Student: The target is a DUF1799 domain-containing protein from an unclassified Pseudomonas.

Target sequence: MTRADLPEVEHEVLADAWPAFRLFEAMSTQWRVGMGGAIGLDYSAIPPTASMLGMKRKEITEAFHDLRVMEAEALLIMSESK

Starting antibody Fv, numbered sequentially along each chain: VH: QVQLQESGPGLVAPSQSLSITCTVSGFLLALSLVNWVRQPPGKGLEWLGMIFLRGYTSYNSALKSRLSISKDNSKSQVFLKMNSLHTDDTARYYCARFSVLGMSYWGQGTTLTVSS VL: DIVLTQSPASLSASVGETVTITCRASGNIDNYLAWYQQKQGKSPQLLVYYASNLADGVPSRFSGSGSGTQYSLKINSLQPEDFGSYYCQHIYKPPFTFGGGTKLEIK

Modelled complex:
Amino acid sequence: MTRADLPEVEHEVLADAWPAFRLFEAMSTQWRVGMGGAIGLDYSAIPPTASMLGMKRKEITEAFHDLRVMEAEALLIMSESK
Amino acid sequence: QVQLQESGPGLVAPSQSLSITCTVSGFLLALSLVNWVRQPPGKGLEWLGMIFLRGYTSYNSALKSRLSISKDNSKSQVFLKMNSLHTDDTARYYCARFSVLGMSYWGQGTTLTVSS
Amino acid sequence: DIVLTQSPASLSASVGETVTITCRASGNIDNYLAWYQQKQGKSPQLLVYYASNLADGVPSRFSGSGSGTQYSLKINSLQPEDFGSYYCQHIYKPPFTFGGGTKLEIK
């Protein structure tokens, strides 16, 4: 994945992706790690983390796509720090 | 130690543009959400906008046509730009680090005066 | 945009009194409400997060309560250091609007 493969960030996109941001930040300790560094978020942690944030199941489902976009961008940023 | 520090021009003429820099340390800006807030003299706090990751942004609805927030992760700097300044834009401008717990870390703020 | 209506706008009270400040949201904010204290000439400081949790180092005479659209900050037995301005802010969904503020002054 390169920076050109990421979605273009638009004005007000964070407002639409706000539930995903809440999950992303709350899951900051839930990165799976391999030999080359972080691989991705541990999705099995999503239900308990979202529950602690007071998110309903529908909110989690709606947020999932945006969470994956944030995950992909964070992985790219972390790989560029190497 | 988490720190944020604002710097700006101090005095600007009406109709000109503002650029204020927030320099951060003690946390990784690239993965953090930073807010801008202003306070006119003797008045309340007004949220201006925020930036996260590469350029996820959100802006105050009344000001968004004049605001732009950007950042340079390599310099640990966030930039607030505002066009077409009015005297009503006279205020103290703050940057603050956000978390889902609220804004626990604030800069000291920098004063902007818009006057001819 | 969610609008926060904070009342009263100003309040005079004596040391030792108990005061309550209210914050009403124009829509449900699901306890995503923070309270800040601002002393004159200083940056705001977080007092309460998620409606009722005290931030680190905040005295127990402060308490937050409420749910849905109605929230309150209560200060028991006012001390001299409690005078200043107080703001509510929601962090439910951007934009993160502030209430208009309450100036708490010595009677």

Tutor: All the structures and effects here are model predictions, and none has been checked by experiment.

Student: The first step is VL F96L, in CDR-L3. What happens?

Tutor: It is expected to help, and becomes the running best. Leucine rests against target W18 as phenylalanine does, so an aromatic ring seems unnecessary. The benefit may lie in adjustments nearby: VH R54 switches its salt bridge from target E73 to E80, and the VL Y92 backbone gains a hydrogen bond to target R22.

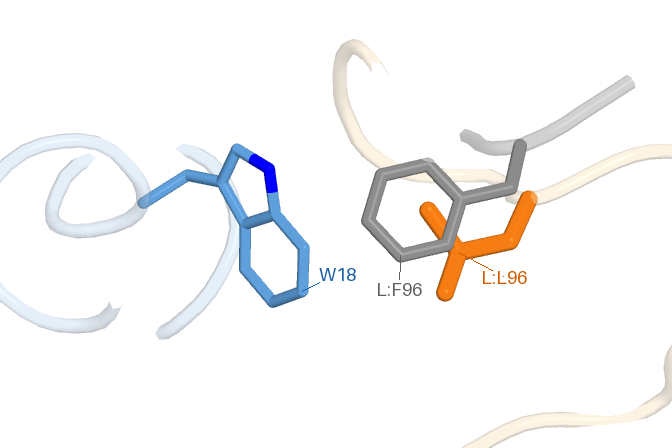
VL F96L beside target W18, with the old side chain gray, the new one orange and target residues blue, as in all the close-ups. The close-ups each come from a single predicted structure, whose polar contacts are dashed; the text goes by what most predictions agree on, which may be fewer bonds.

Student: What about VH L33V, in CDR-H1?

Tutor: Predicted binding is reduced, so leucine stays. It touches target W18 and F21, whereas valine keeps only F21 and the pose shifts. Valine, one carbon smaller, may not fill the space beside these rings.

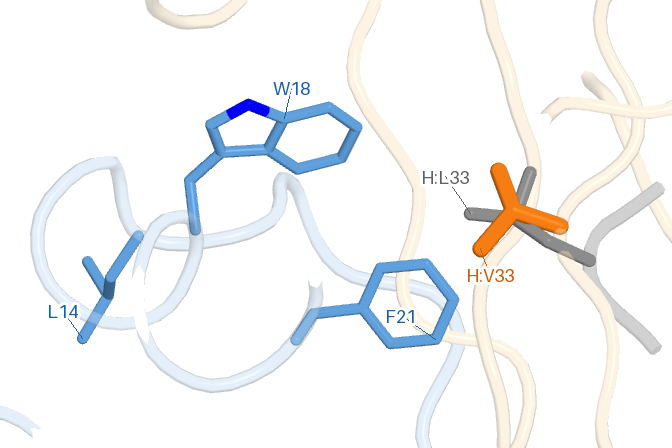
VH L33V with target L14, W18 and F21.

Student: Suppose we combine VH F52L, in CDR-H2, with VL L96Y.

Tutor: The pair is predicted to destabilize the complex severely, and is dropped. In the running best, VH F52 lies against target L14, F21, F24 and M70, and VL L96 against W18. The mutant has no reliable predicted placement, so we cannot read its contacts or blame either mutation alone.

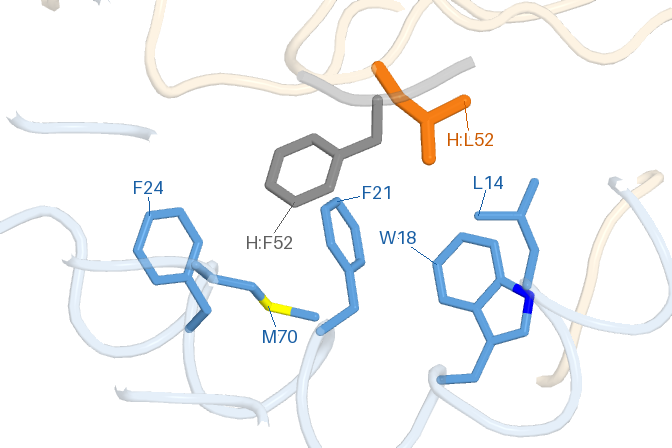
VH F52L with target L14, W18, F21, F24 and M70.

Student: And VL Y92L, in CDR-L3?

Tutor: Predicted binding is essentially unchanged, and tyrosine remains. This position hydrogen-bonds to target W18 and R22 through its backbone, and with leucine the W18 bond persists. That may explain why the side chain matters little.

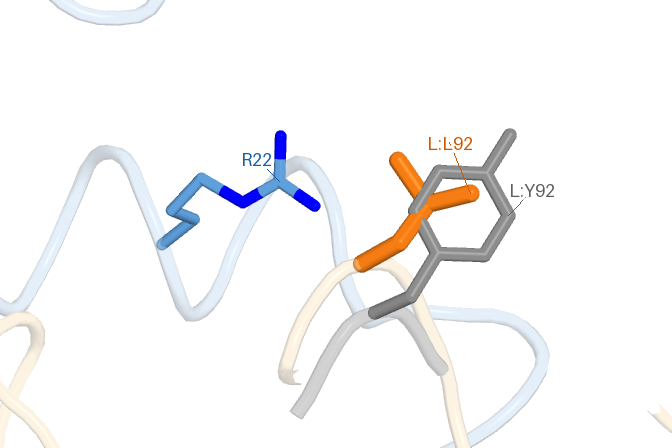
VL Y92L with target R22.

Student: How do VH L31I and VH F52I fare together?

Tutor: They are predicted to stabilize the complex, and both join the running best. The pose shifts, moving VH residue 31 from target A74 and M78 to F24, S28 and W31, while VH L28 picks up M78. VH I52 keeps target F21 and F24 but gives up L14 and M70. The isoleucines may seat the loops better against the target's aromatic residues, though their contributions cannot be separated.

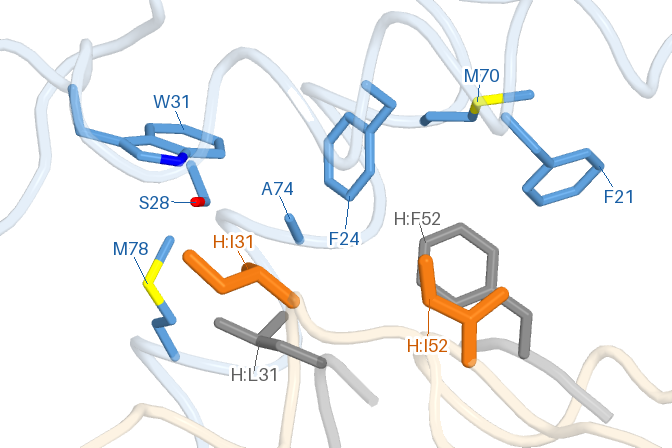
VH L31I and F52I with target F21, F24, S28, W31, M70, A74 and M78.

Student: What does VH F98K do in CDR-H3?

Tutor: It is expected to hurt, so we keep phenylalanine, which sits against target W18 and E25. Lysine still touches W18 and forms a salt bridge with E25, but the pose moves. The ion pair may not repay the cost of taking a charge out of water beside a tryptophan.

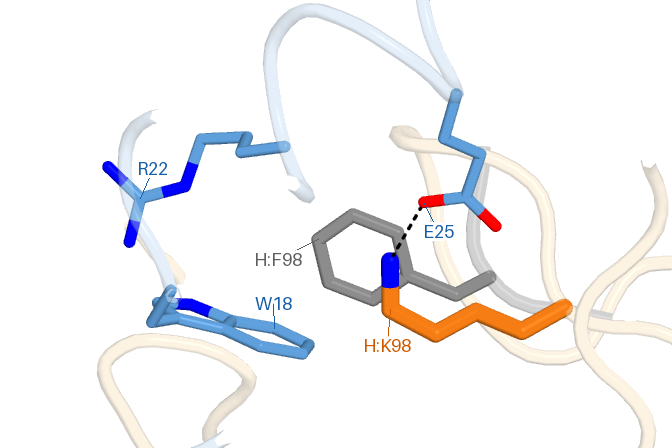
VH F98K with target W18, R22 and E25.

Student: Back in CDR-H1, what about VH L33S?

Tutor: Predicted binding is sharply reduced, and the running best stands. Leucine now contacts target W18 and E25, while serine meets only F21. VH I31 also loses target F24 and W31. A small polar residue probably leaves this hydrophobic spot underfilled, echoing the valine result.

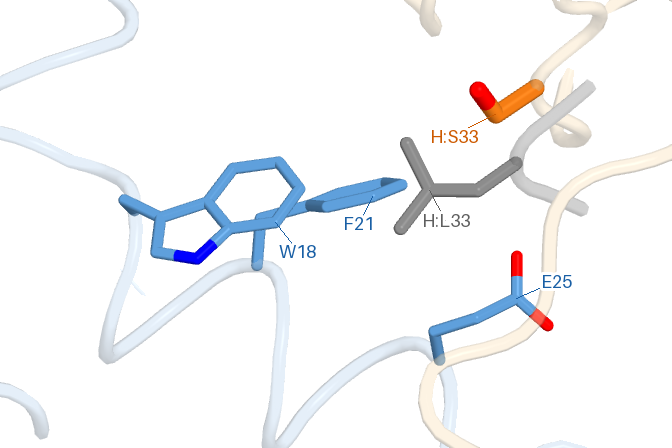
VH L33S with target W18, F21 and E25.

Student: Next is VL I91F, in CDR-L3.

Tutor: It is expected to make little difference, so isoleucine stays. Both residues hydrogen-bond to target W18 and R22 through the backbone, and the larger ring finds no new contact.

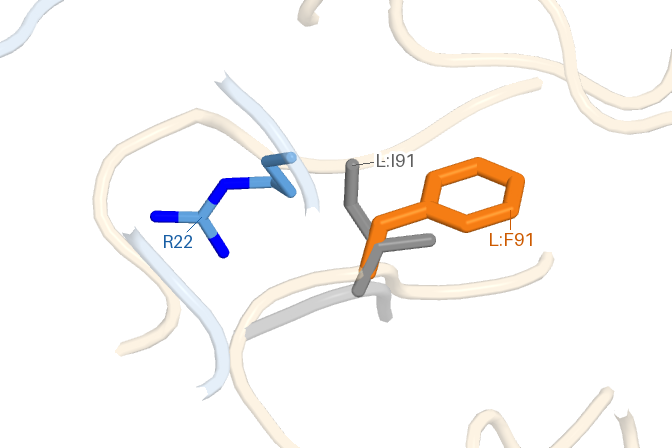
VL I91F with target R22.

Student: How about VH F98I?

Tutor: Predicted binding is about the same, and phenylalanine is retained. Isoleucine loses the contacts with target W18 and E25, but VH R97 gains a salt bridge to E25, and VH V100 and L101 reach target A26. The rest of the loop seems to compensate, so the trouble with lysine was probably more than a missing ring.

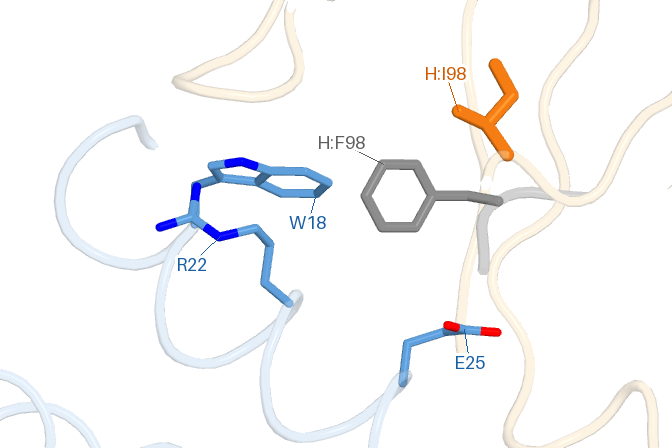
VH F98I with target W18, R22 and E25.

Student: What comes of VH S58R, in CDR-H2?

Tutor: It is predicted to destabilize the complex and is set aside. Serine only grazes target V13, whereas arginine lies against A15 and hydrogen-bonds to its backbone. However, neighboring VH T57 loses its backbone hydrogen bonds with target H11 and V13. The long side chain may pry apart a pairing worth more than its new contact.

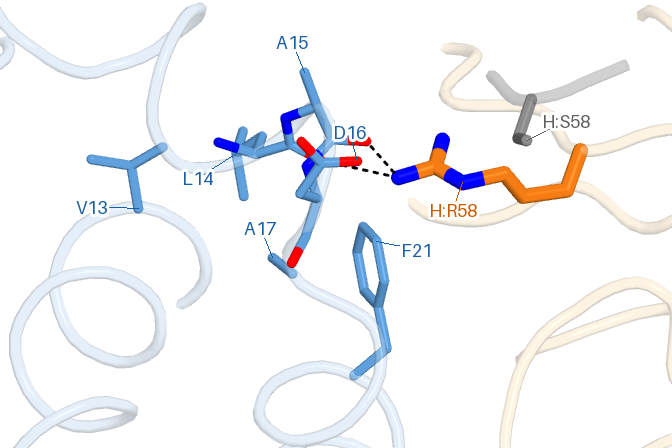
VH S58R with target V13, L14, A15, D16, A17 and F21.

Student: In the same loop, take VH L53I with VH R54L.

Tutor: Together they are expected to hurt badly, and neither is kept. VH I53 retains leucine's contacts with target F24, M70, A74 and I77, and adds E73. VH L54 touches only E73, giving up arginine's salt bridges to target E8 and E80 and its contact with I77. Those losses could matter, but the pair cannot tell us which mutation is responsible.

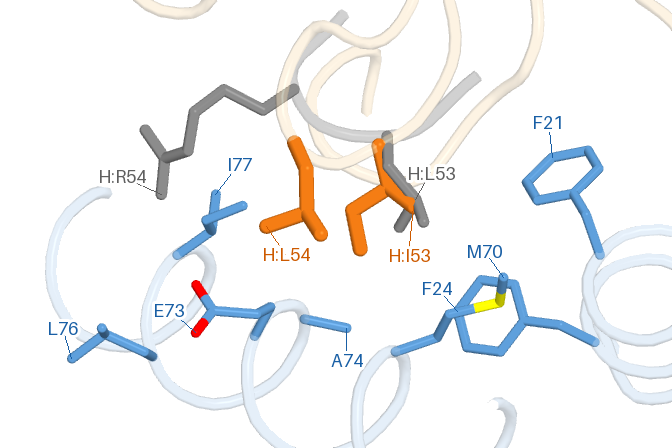
VH L53I and R54L with target F21, F24, M70, E73, A74, L76 and I77.

Student: And VH L53I by itself?

Tutor: Predicted binding is again greatly reduced, so leucine stays. Isoleucine trades target M70 for E73, while VH I52 loses target F24 and VH R54 loses I77. Branching nearer the backbone may fit poorly against these helices and displace the neighbors. This mutation alone suffices for a large loss, leaving the effect of VH R54L unknown.

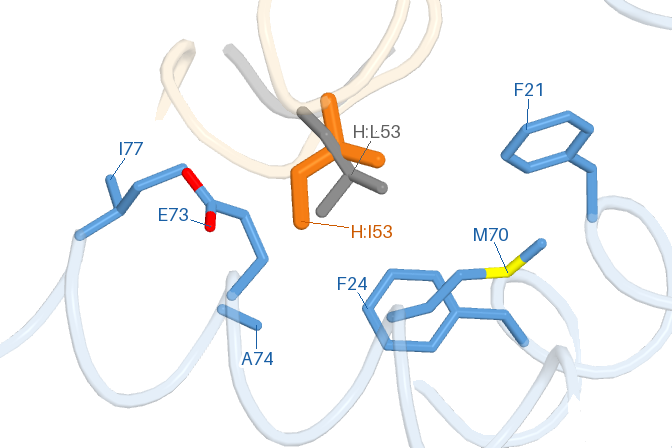
VH L53I with target F21, F24, M70, E73, A74 and I77.

Student: What does the same substitution do at another position, VH L33I?

Tutor: Predicted binding is improved, and this becomes the running best. Isoleucine keeps target W18 and E25, VH F98 gains target R22, and VL Y92 loses its bond to R22. These small changes do not clearly explain the gain. Given valine and serine, the site seems to need leucine's hydrophobic bulk while preferring isoleucine's shape.

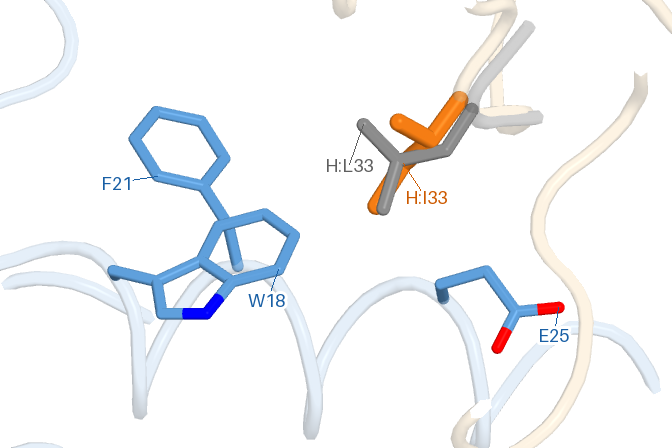
VH L33I with target W18, F21 and E25.

Student: What about VH S58N?

Tutor: It is expected to be roughly neutral, so serine remains. Asparagine turns a glancing contact with target V13 into a hydrogen bond to its backbone. It seems easier to accommodate than arginine, but the bond may merely replace one with water.

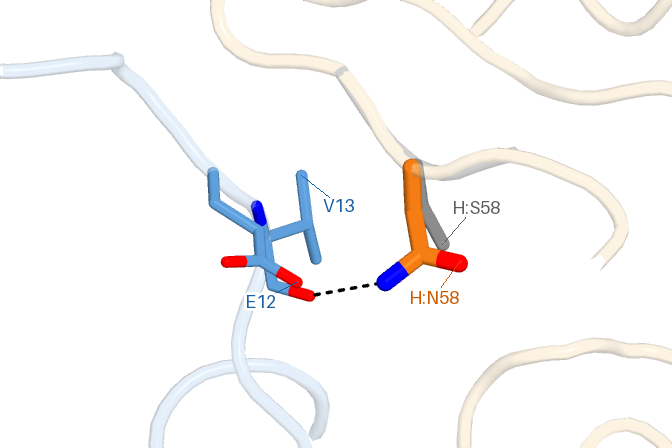
VH S58N with target E12 and V13.

Student: How does VH G55D fare, also in CDR-H2?

Tutor: It is predicted to stabilize the complex and enters the running best. Aspartate preserves glycine's backbone pairing with target H11 and adds another hydrogen bond to that residue. This apparently outweighs its nearness to negatively charged target E73, and the loss of hydrogen bonds to E73 from VH R54 and Y56.

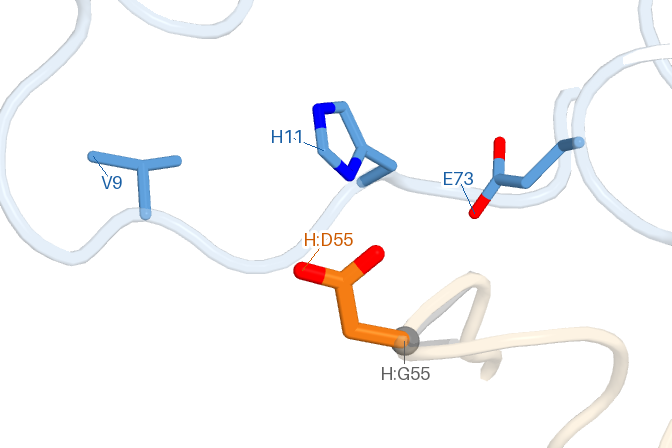
VH G55D with target V9, H11 and E73.

Student: And next door, VH Y56K?

Tutor: That is expected to hurt considerably, so tyrosine stays. It rests against target H11 and F21, while lysine merely brushes E10 and F21. The pose shifts, and VH I31 loses target F24 and S28. The broad ring probably braces the loop in a way a flexible, charged chain cannot.

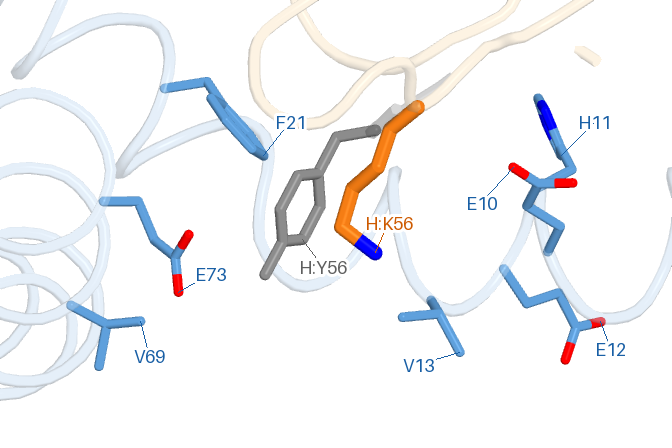
VH Y56K with target E10, H11, E12, V13, F21, V69 and E73.

Student: What happens with VH S99W, in CDR-H3?

Tutor: Predicted binding hardly changes, and serine is kept. Its hydrogen bond to target E25 gives way to tryptophan packing against the same residue, apparently an even exchange.

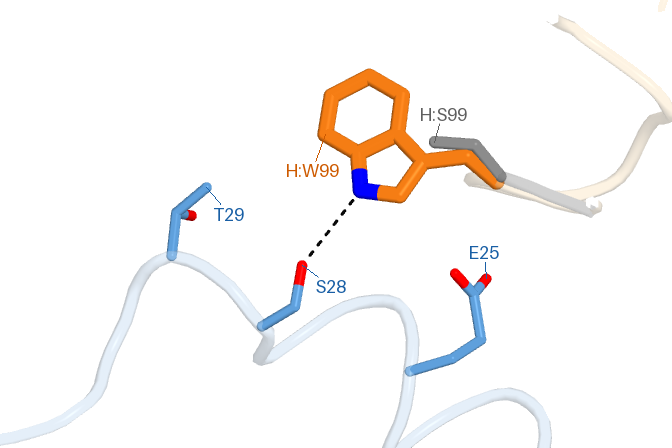
VH S99W with target E25, S28 and T29.

Student: And VH L53R?

Tutor: It is predicted to destabilize the complex strongly, so leucine remains. Arginine forms a salt bridge with target E73 and a hydrogen bond to the M70 backbone, but abandons F24, A74 and I77. VH I31 also loses target F24, S28 and W31. The polar gains seem a poor trade for a well-filled hydrophobic patch.

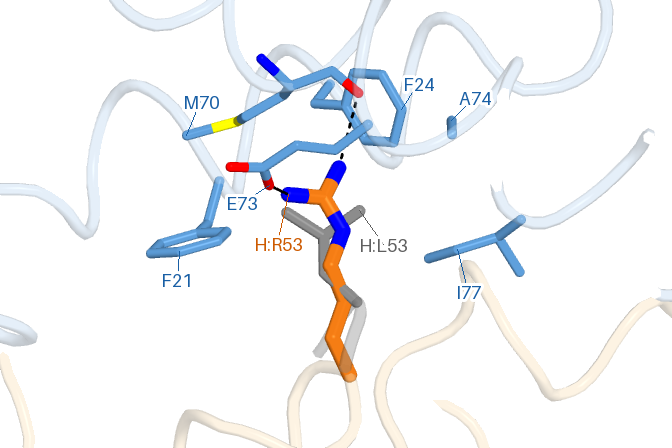
VH L53R with target F21, F24, M70, E73, A74 and I77.

Student: Which design is best overall?

Tutor: The one carrying VL F96L and VH L31I, L33I, F52I and G55D. Its predicted binding is greatly improved over the start, and its interface is modelled with confidence.

Final sequence: VH: QVQLQESGPGLVAPSQSLSITCTVSGFLLAISIVNWVRQPPGKGLEWLGMIILRDYTSYNSALKSRLSISKDNSKSQVFLKMNSLHTDDTARYYCARFSVLGMSYWGQGTTLTVSS VL: DIVLTQSPASLSASVGETVTITCRASGNIDNYLAWYQQKQGKSPQLLVYYASNLADGVPSRFSGSGSGTQYSLKINSLQPEDFGSYYCQHIYKPPLTFGGGTKLEIK

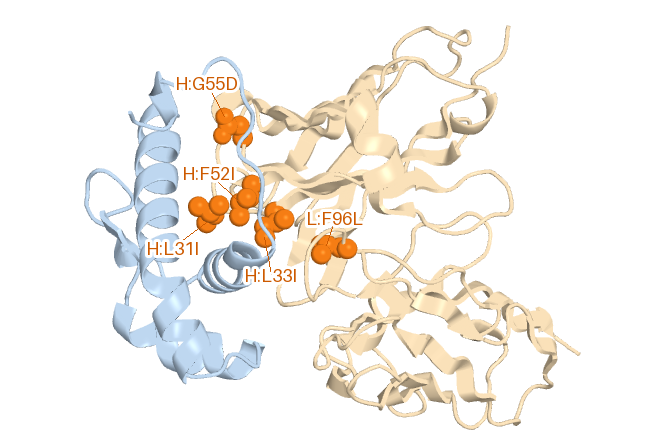
The whole final complex, with the target pale blue, the binder pale orange and side chains that differ from the start as orange spheres.

Student: So what does this target want from a binder?

Tutor: The predictions favor closely fitted hydrophobic side chains on its helices. Around target W18, that means isoleucine at VH 33, leucine at VL 96 and an uncharged, nonpolar residue at VH 98. Against target F24, M70, A74 and I77, it means leucine at VH 53. The isoleucines at VH 31 and 52, favored as a pair, cover target F21, F24 and W31.

Along the target loop containing H11, they favor aspartate at VH 55, tyrosine at VH 56 and intact backbone pairing from VH T57. VH R54 offers a salt bridge to target E80, though its value is not isolated. VL 91 and 92, which bond through the backbone, and VH 99 tolerate the substitutions tried.

They disfavor smaller residues at VH 33, isoleucine at VH 53, and long positive side chains at VH 53, 56, 58 and 98, even where these gain a salt bridge or hydrogen bond.